# Substitutions in a minibinder against an efflux RND transporter permease subunit

The target was an efflux RND transporter permease subunit from Gammaproteobacteria.

Target sequence, possibly a single domain: TNVQVQVLTSAPSLAPLEVERRITFPIEIAMGGLPSVTQVRSISKFGISVVTIVFDEQVDTYFARQLVLERLSQVRQQIPESIGSPEMGPISTGLGEIYQYELKPDQGRSNDPQYLRT

Starting minibinder: QVKYERIDDDEEFFYQLVNFLYNRAKEKPGSKADFYAYIMEKVERDVAKLLADDENREIFMRALAEIVQ

Modelled complex:
């Protein structure tokens, strides 16, 4: 499985093209320059940017996250805080592993303890 | 050498979003995890405009059910 690090940015006032140009693009470029990055995948929606940085499988997850965190601090200088503030996500898995969770048959409402405050 | 890919798939987006929120909520130590309350509070703050669309909300709720179980 690949090591992946996600960066999510909330920019609720920006339309998708603005999110792409003002938030997603600067992050993509900055992260693409990190060592051992093989792919940068991104999604820009109204008010939200998600950038996923995919590293070589040999890369240690903590090391990858350190690289992203350091670079993200630099990118924040390019993004006015008033429009959005990027945050590094928790440890995430590759798309194949996410797909496995989606295929698990145990999706019933009654199988898990309810923690909802409804 | 680095492949850049911009994704336009709503289903992939909401699954990644829910996965992000779910794993972030699990990082809170000492919490009497009211996980769904945390998710709904985060939704109101960050994604409310996206979820005003019925199709987006349906995808989001499906992702939530599948990931959180």
């Amino acid at each position: 499985t690949n090591v992946q690090v996600q960066v999510l940015t909330s920019a609720p006032s920006l339309a998708p093209l603005e999110v792409e140009r003002r938030i997603t693009f600067p992050i993509e470029i900055a992260m693409g320059g990190l060592p051992s990055v093989t792919q940068v995948r991104s999604i820009s929606k109204f008010g939200i940017s998600v950038v996923t940085i995919v590293f070589d499988e040999q890369v240690d997850t903590y090391f990858a996250r350190q690289l992203v965190l350091e670079r993200l601090s630099q990118v924040r200088q390019q993004i006015p805080e008033s429009i959005g503030s990027p945050e590094m996500g928790p440890i995430s898995t590759g798309l194949g592993e996410i797909y496995q969770y989606e295929l698990k048959p145990d999706q019933g409402r009654s199988n898990d303890p309810q923690y909802l405050r409804t | 050498q680095v492949k850049y890919e911009r994704i336009d798939d709503d289903e992939e987006f909401f699954y990644q979003l829910v996965n992000f929120l779910y794993n972030r909520a699990k990082e809170k130590p000492g919490s009497k995890a009211d996980f769904y309350a945390y998710i709904m509070e985060k939704v109101e703050r960050d994604v409310a405009k996206l979820l005003a669309d019925d199709e987006n909300r349906e995808i989001f709720m499906r992702a939530l059910a599948e990931i959180v179980q």

All structures and binding effects described here were computed, and none was measured.

## F13→L and E66→M

In the starting design, the first parent, binder F13 in helix 1 packed against target I43, K45 and I48, and binder E66 in helix 3 lay against the like-charged target E102. With both replaced, the modelled interface deteriorated, and the parent was kept. The mutant had no reliable pose. Leucine may have filled the hydrophobic patch too poorly for any relief of charge repulsion to compensate.

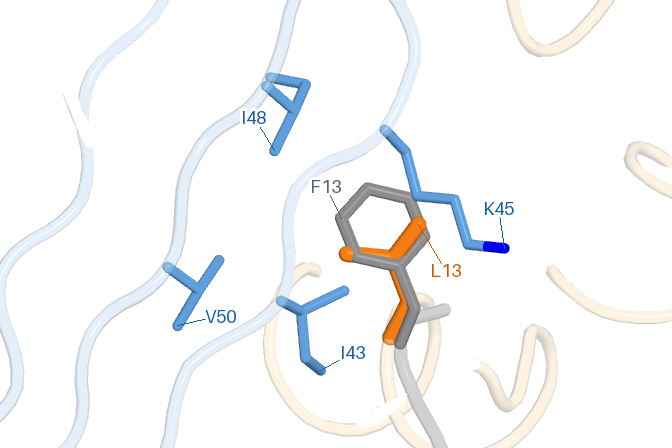
Binder F13→L near target I43, K45, I48 and V50, with the old side chain gray, the new one orange and target residues blue. Here and below, any dashes link polar atoms that lie close in one sampled model; the text counts only contacts that most of the models share.

## E5→Q and F13→K

Binder E5, on the strand, formed a salt bridge with target R41 and a hydrogen bond with Q39, while binder F13 covered target I43 and I48. The pair was computed to be strongly unfavorable and was dropped. No dependable binding mode emerged. Glutamine removed a complementary charge, and lysine probably suited neither the isoleucines nor the neighboring target K45.

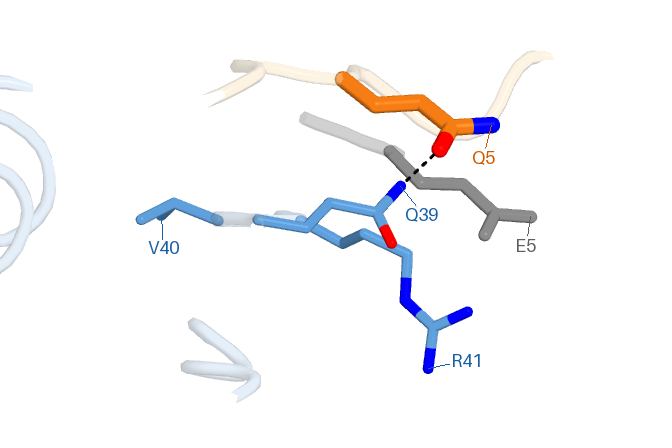
Binder E5→Q beside target Q39, V40 and R41.

## R6→W and E27→M

Binder R6 reached from the strand to form salt bridges with target E20 and E28, and binder E27 in helix 1 rested on target P90. These substitutions were expected to reduce affinity, so the parent stayed. The mutant's placement was uncertain, but tryptophan could not have supplied the positive charge that matched those glutamates.

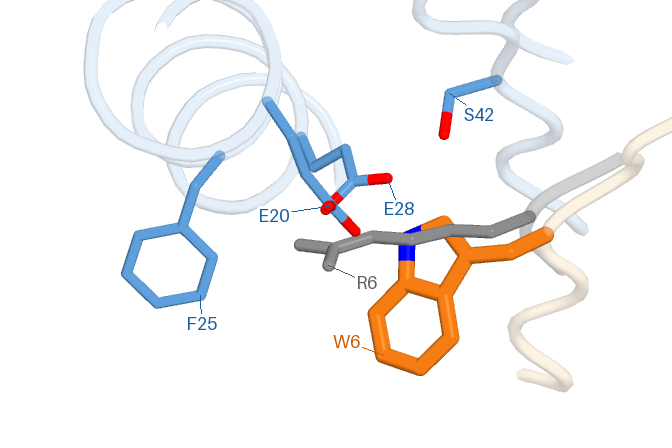
Binder R6→W near target E20, F25, E28 and S42, with the mutant overlaid on the parent's pose.

## D8→A and D34→W

Binder D8, in the loop after the strand, only grazed target K45, and binder D34 in helix 2 had no lasting target contact. The modelled interface deteriorated sharply, and neither substitution was kept. No trustworthy pose was found, and the old contacts did not explain so large a loss.

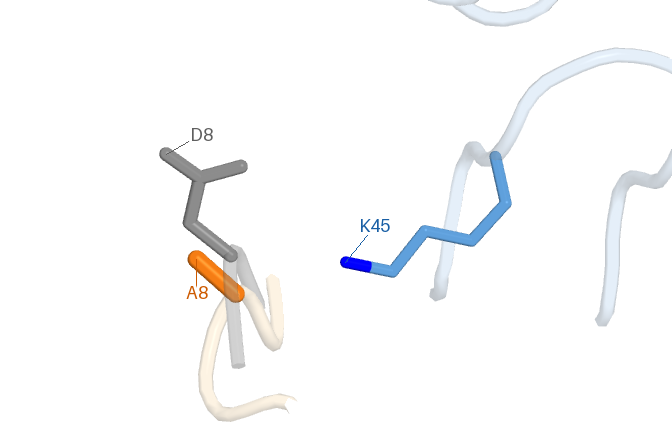
Binder D8→A beside target K45.

## R6→Y and Y15→I

Binder R6 paired with target E20 and E28, whereas binder Y15 in helix 1 just brushed target E102. The computed effect was unfavorable, leaving the parent in place. This mutant could not be positioned with confidence. As with tryptophan, an uncharged ring at position 6 may have left the acidic patch without a partner.

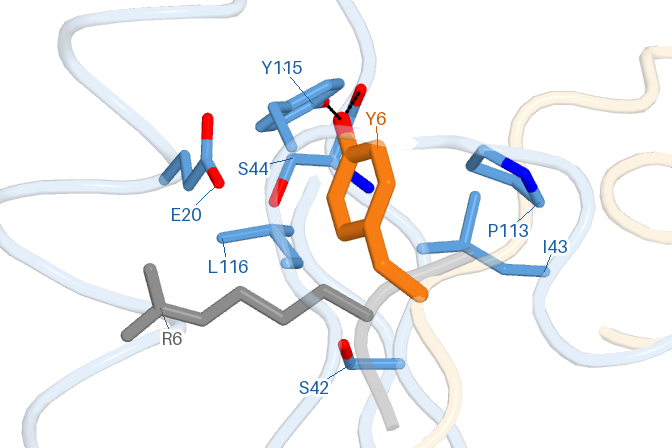
Binder R6→Y among target E20, S42, I43, S44, Y115 and L116.

## R24→K and Q69→H

Binder R24 in helix 1 formed a salt bridge with target E87, hydrogen-bonded to the M88 backbone and lay against P90. The binder's terminal Q69 lightly touched target Y101. Predicted affinity was essentially unchanged, and the parent was retained. K24 kept the M88 and P90 contacts without the salt bridge, and H69 made no steady contact. The bridge may have been dispensable, or offset by new packing of binder E12 and N19 on target Y99 and L95, respectively.

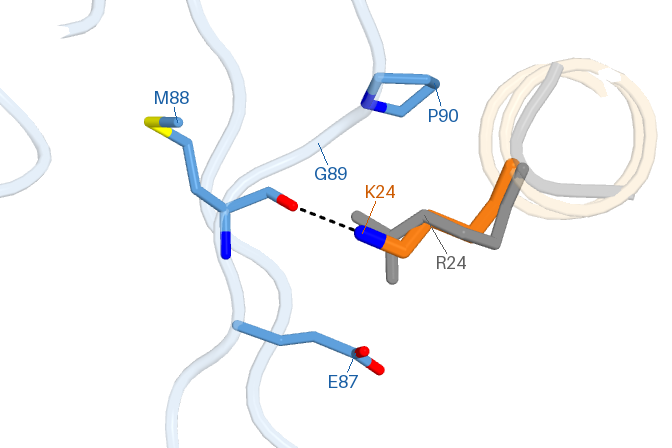
Binder R24→K against target E87, M88, G89 and P90.

## V2→I and E5→R

Near the binder's N terminus, V2 nestled against target G32, V37 and Q39, and binder E5 paired with target R41. The modelled interface deteriorated, and the mutant was set aside. Its pose was unresolved. Arginine facing target R41 could have turned attraction into repulsion, although the bulkier isoleucine may also have contributed.

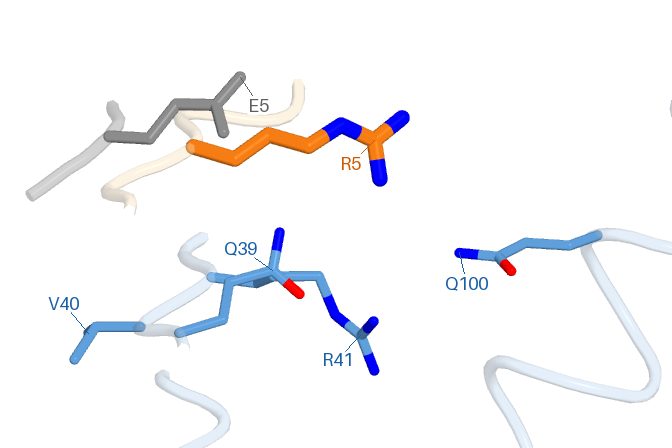
Binder E5→R near target Q39, V40, R41 and Q100.

## Y15→R and F20→R

In binder helix 1, Y15 made only glancing contact with target E102, while F20 packed against target L8, E87, G89 and P90. The arginines were expected to reduce affinity greatly and were not carried forward. No convincing pose resulted. A flexible, charged side chain was probably a poor replacement for the phenyl ring on this largely nonpolar surface.

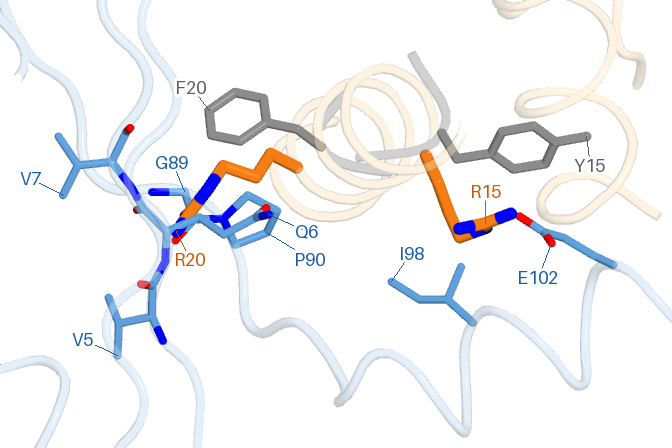
Binder Y15→R and F20→R near target Q6, G89, P90, I98 and E102, with the mutant overlaid on the parent's pose.

## D9→S and D10→N

Binder D9, in the loop, had no persistent target contact, and binder D10, at the start of helix 1, formed a salt bridge with target K45. The modelled interface improved, and this mutant became the parent. N10 hydrogen-bonded to target K45, which S9 also brushed. Binder N19 gained packing on target L95, and binder F20 on target Q6. Thinning the binder's run of acidic residues may have eased internal repulsion while preserving a polar partner for the lysine.

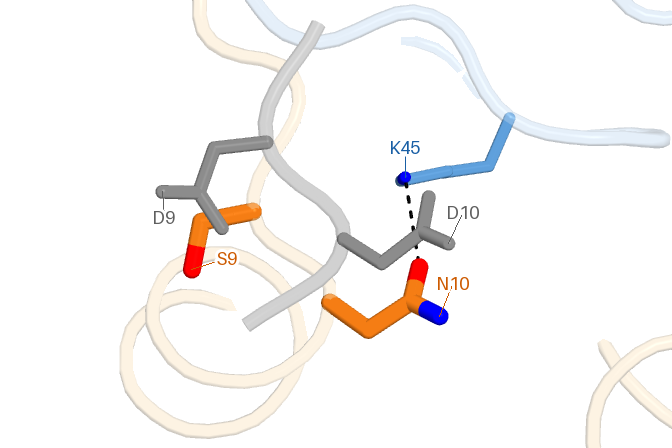
Binder D9→S and D10→N beside target K45.

## N19→Q and F20→Y

Binder N19 in helix 1 touched target L95, and binder F20 lay across target Q6, L8 and E87 through P90. This combination was computed to be highly unfavorable and was discarded. The binder shifted, and Q19 lost its contact. Y20 hydrogen-bonded to target E87 but no longer packed on Q6 or M88, suggesting that accommodating the hydroxyl cost useful packing.

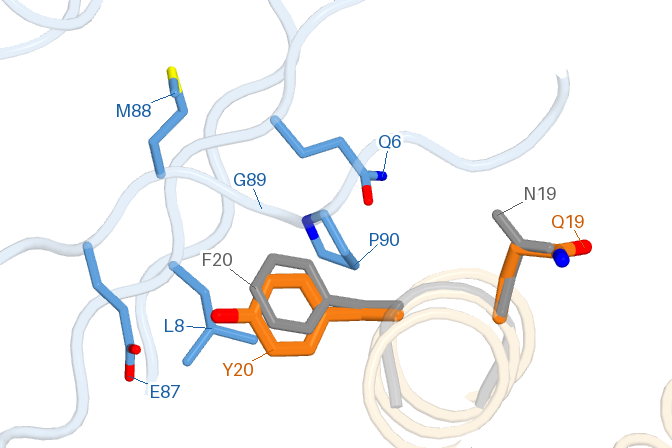
Binder N19→Q and F20→Y near target Q6, L8 and E87 through P90, with the parent overlaid on the new pose.

## F14→A and L50→E

Binder F14 in helix 1 made no sustained contact with the target, and binder L50 in helix 2 leaned on target K45. The substitutions were expected to enhance affinity substantially, and both were carried forward. E50 packed on target K45 and F46 and hydrogen-bonded to the F46 backbone, while binder D8 gained a backbone hydrogen bond to target K45. Glutamate probably secured this turn with a polar group that leucine lacked. A14 remained out of contact, though an indirect contribution was possible.

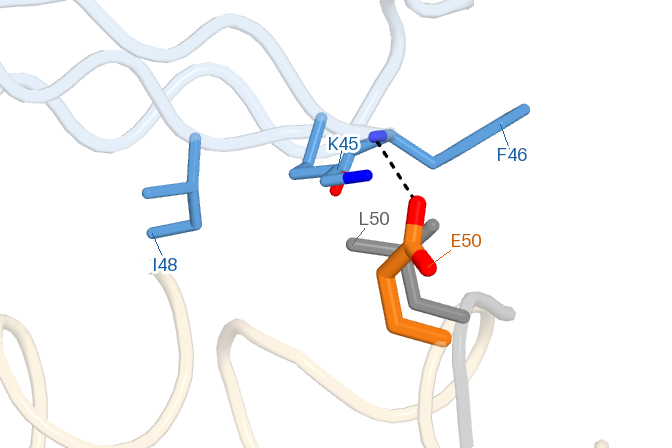
Binder L50→E against target K45, F46 and I48.

## R6→Y and D8→N

Binder R6 bridged target E20 and E28 and shared a backbone hydrogen bond with L116. Binder D8 held target K45 through a salt bridge and a backbone hydrogen bond. The modelled interface deteriorated markedly, so the parent stood. Y6 packed on target E20 and S44, and N8 still hydrogen-bonded to K45, but the salt bridges at both positions were gone. New packing elsewhere, including binder L17 on target I48, apparently could not replace them.

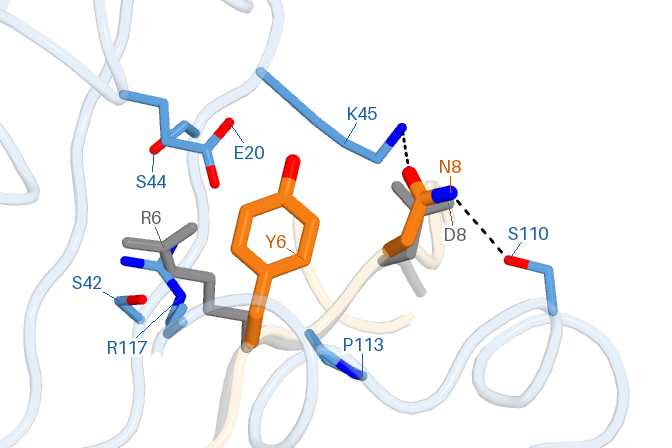
Binder R6→Y and D8→N near target E20, S42, S44, K45 and R117.

## Q16→E and F20→Y

Binder Q16 in helix 1 hydrogen-bonded to target Q6 and T52 and touched Y99, while binder F20 covered target L8 and the loop around P90. A large reduction in affinity was predicted, and the mutant was dropped. E16 kept the bond to target Q6 and paired with R41, but binder E5 and E12 lost their bridges to that arginine, perhaps through competition. Y20 lost packing on target E87 and M88, again casting suspicion on tyrosine without isolating its effect.

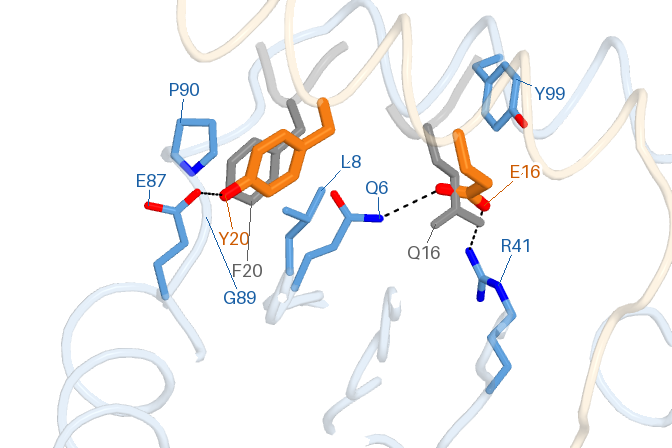
Binder Q16→E and F20→Y near target Q6, L8, R41, E87, P90 and Y99.

## D8→E and E12→I

Binder D8 engaged target K45, and binder E12 in helix 1 formed a salt bridge with target R41 and packed on Y99 and L103. The pair was computed to be favorable and became the new parent. E8 retained the backbone bond to target K45 but made its salt bridge with R117, plausibly helped by its greater reach. I12 only skimmed target I43, L103 and K104. Binder N23 gained packing on target S92, while binder Q16 lost its bond to target T52, which therefore seemed nonessential.

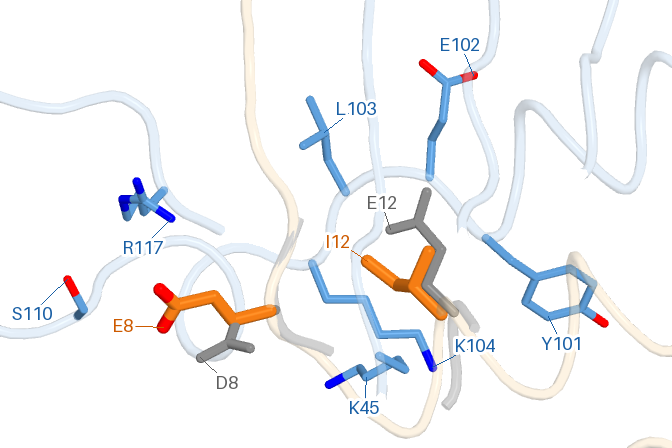
Binder D8→E and E12→I near target K45, Y101, L103, K104 and R117.

## E8→M and R24→K

Binder E8 paired with target R117, and binder R24 engaged target E87, M88 and P90. The computed change was unfavorable, and the parent was kept. M8 preserved only the backbone bond to target K45, and K24 only the packing on target P90. Since R24→K had appeared in a neutral mutant, the lost R117 bridge was a likely cause, although this time lysine also lost the M88 hydrogen bond.

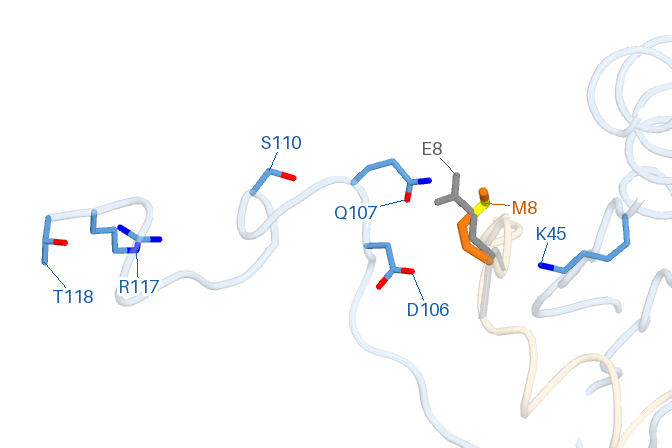
Binder E8→M near target K45, S110, R117 and T118.

## V2→T and E5→Y

Binder V2 packed on target G32, V37 and Q39. Binder E5 hydrogen-bonded to target Q39 and touched L116, its backbone pairing with V40 and S42. The modelled interface deteriorated severely, and neither substitution was adopted. T2 hydrogen-bonded to the target V37 backbone but lost packing on G32 and V37. Y5 kept the strand pairing and packed more widely, yet lost the Q39 hydrogen bond. Its bulk may also have displaced binder I7, which no longer touched target R41.

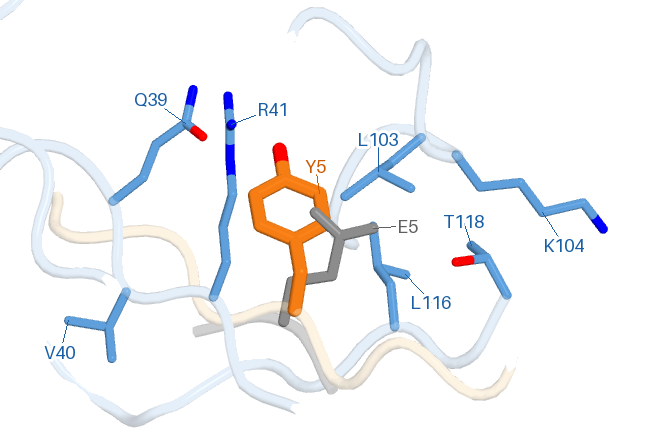
Binder E5→Y among target Q39, V40, R41, L103 and L116.

## I12→E and R24→V

Binder I12 lightly contacted target I43, L103 and K104, while binder R24 linked target E87, M88 and P90. These substitutions were expected to reduce affinity considerably and were rejected. E12 regained its bridge to target R41, but V24 kept only packing on target P90. The pose moved, and binder F20 came away from target P90. Valine's inability to make polar contacts with this loop was a plausible cause, though the reversal at position 12 may also have counted.

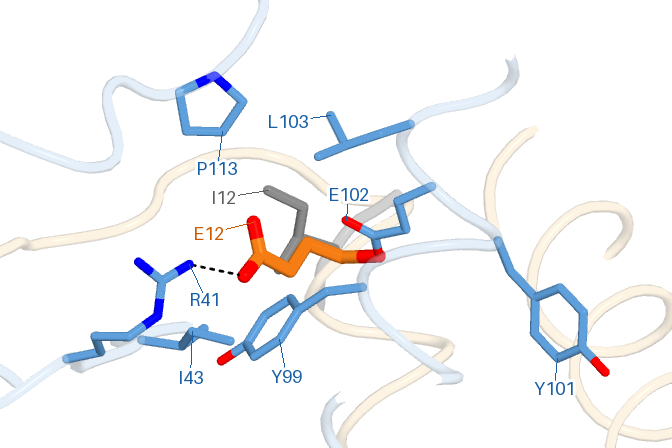
Binder I12→E near target R41, I43, Y99, Y101 and L103.

## What the predictions favor

The best design carried D8→E, D9→S, D10→N, E12→I, F14→A and L50→E. Its modelled interface was confidently placed and greatly improved over the start.

Final minibinder: QVKYERIESNEIFAYQLVNFLYNRAKEKPGSKADFYAYIMEKVERDVAKELADDENREIFMRALAEIVQ

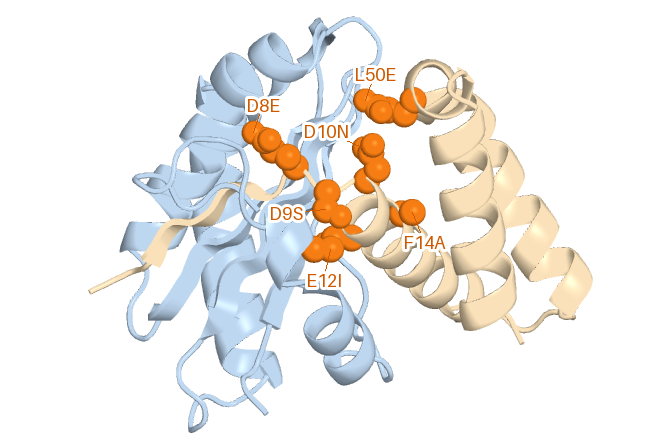
The final complex, with the target pale blue, the binder pale orange and side chains differing from the start as orange spheres.

Because substitutions came in pairs, individual preferences remained inferences. The predictions favored a binder strand, K3 through I7, whose backbone paired with target T38, V40 and S42. Around it, they favored compact, nonpolar binder V2 against target G32 and V37, binder E5 bonding to target Q39, and positively charged binder R6 facing target E20 and E28.

In helix 1, the favored binder residues were F13 over target I43 and I48, F20 over target L8 and P90, and neutral Q16 beside target Q6. Binder position 24 appeared to need a long, basic side chain able to bond to the target M88 backbone. Around target K45 and F46, the predictions favored the polar binder residues N10 and E50, with acidic binder E8 reaching target R117.

The computed results argued against aromatic or basic residues at binder position 5, uncharged rings at 6, loss of the acid at 8, leucine or lysine at 13, tyrosine or arginine at 20, and valine at 24. They did not favor every salt bridge, since those of binder D10 and E12 were given up in mutants that improved the modelled interface.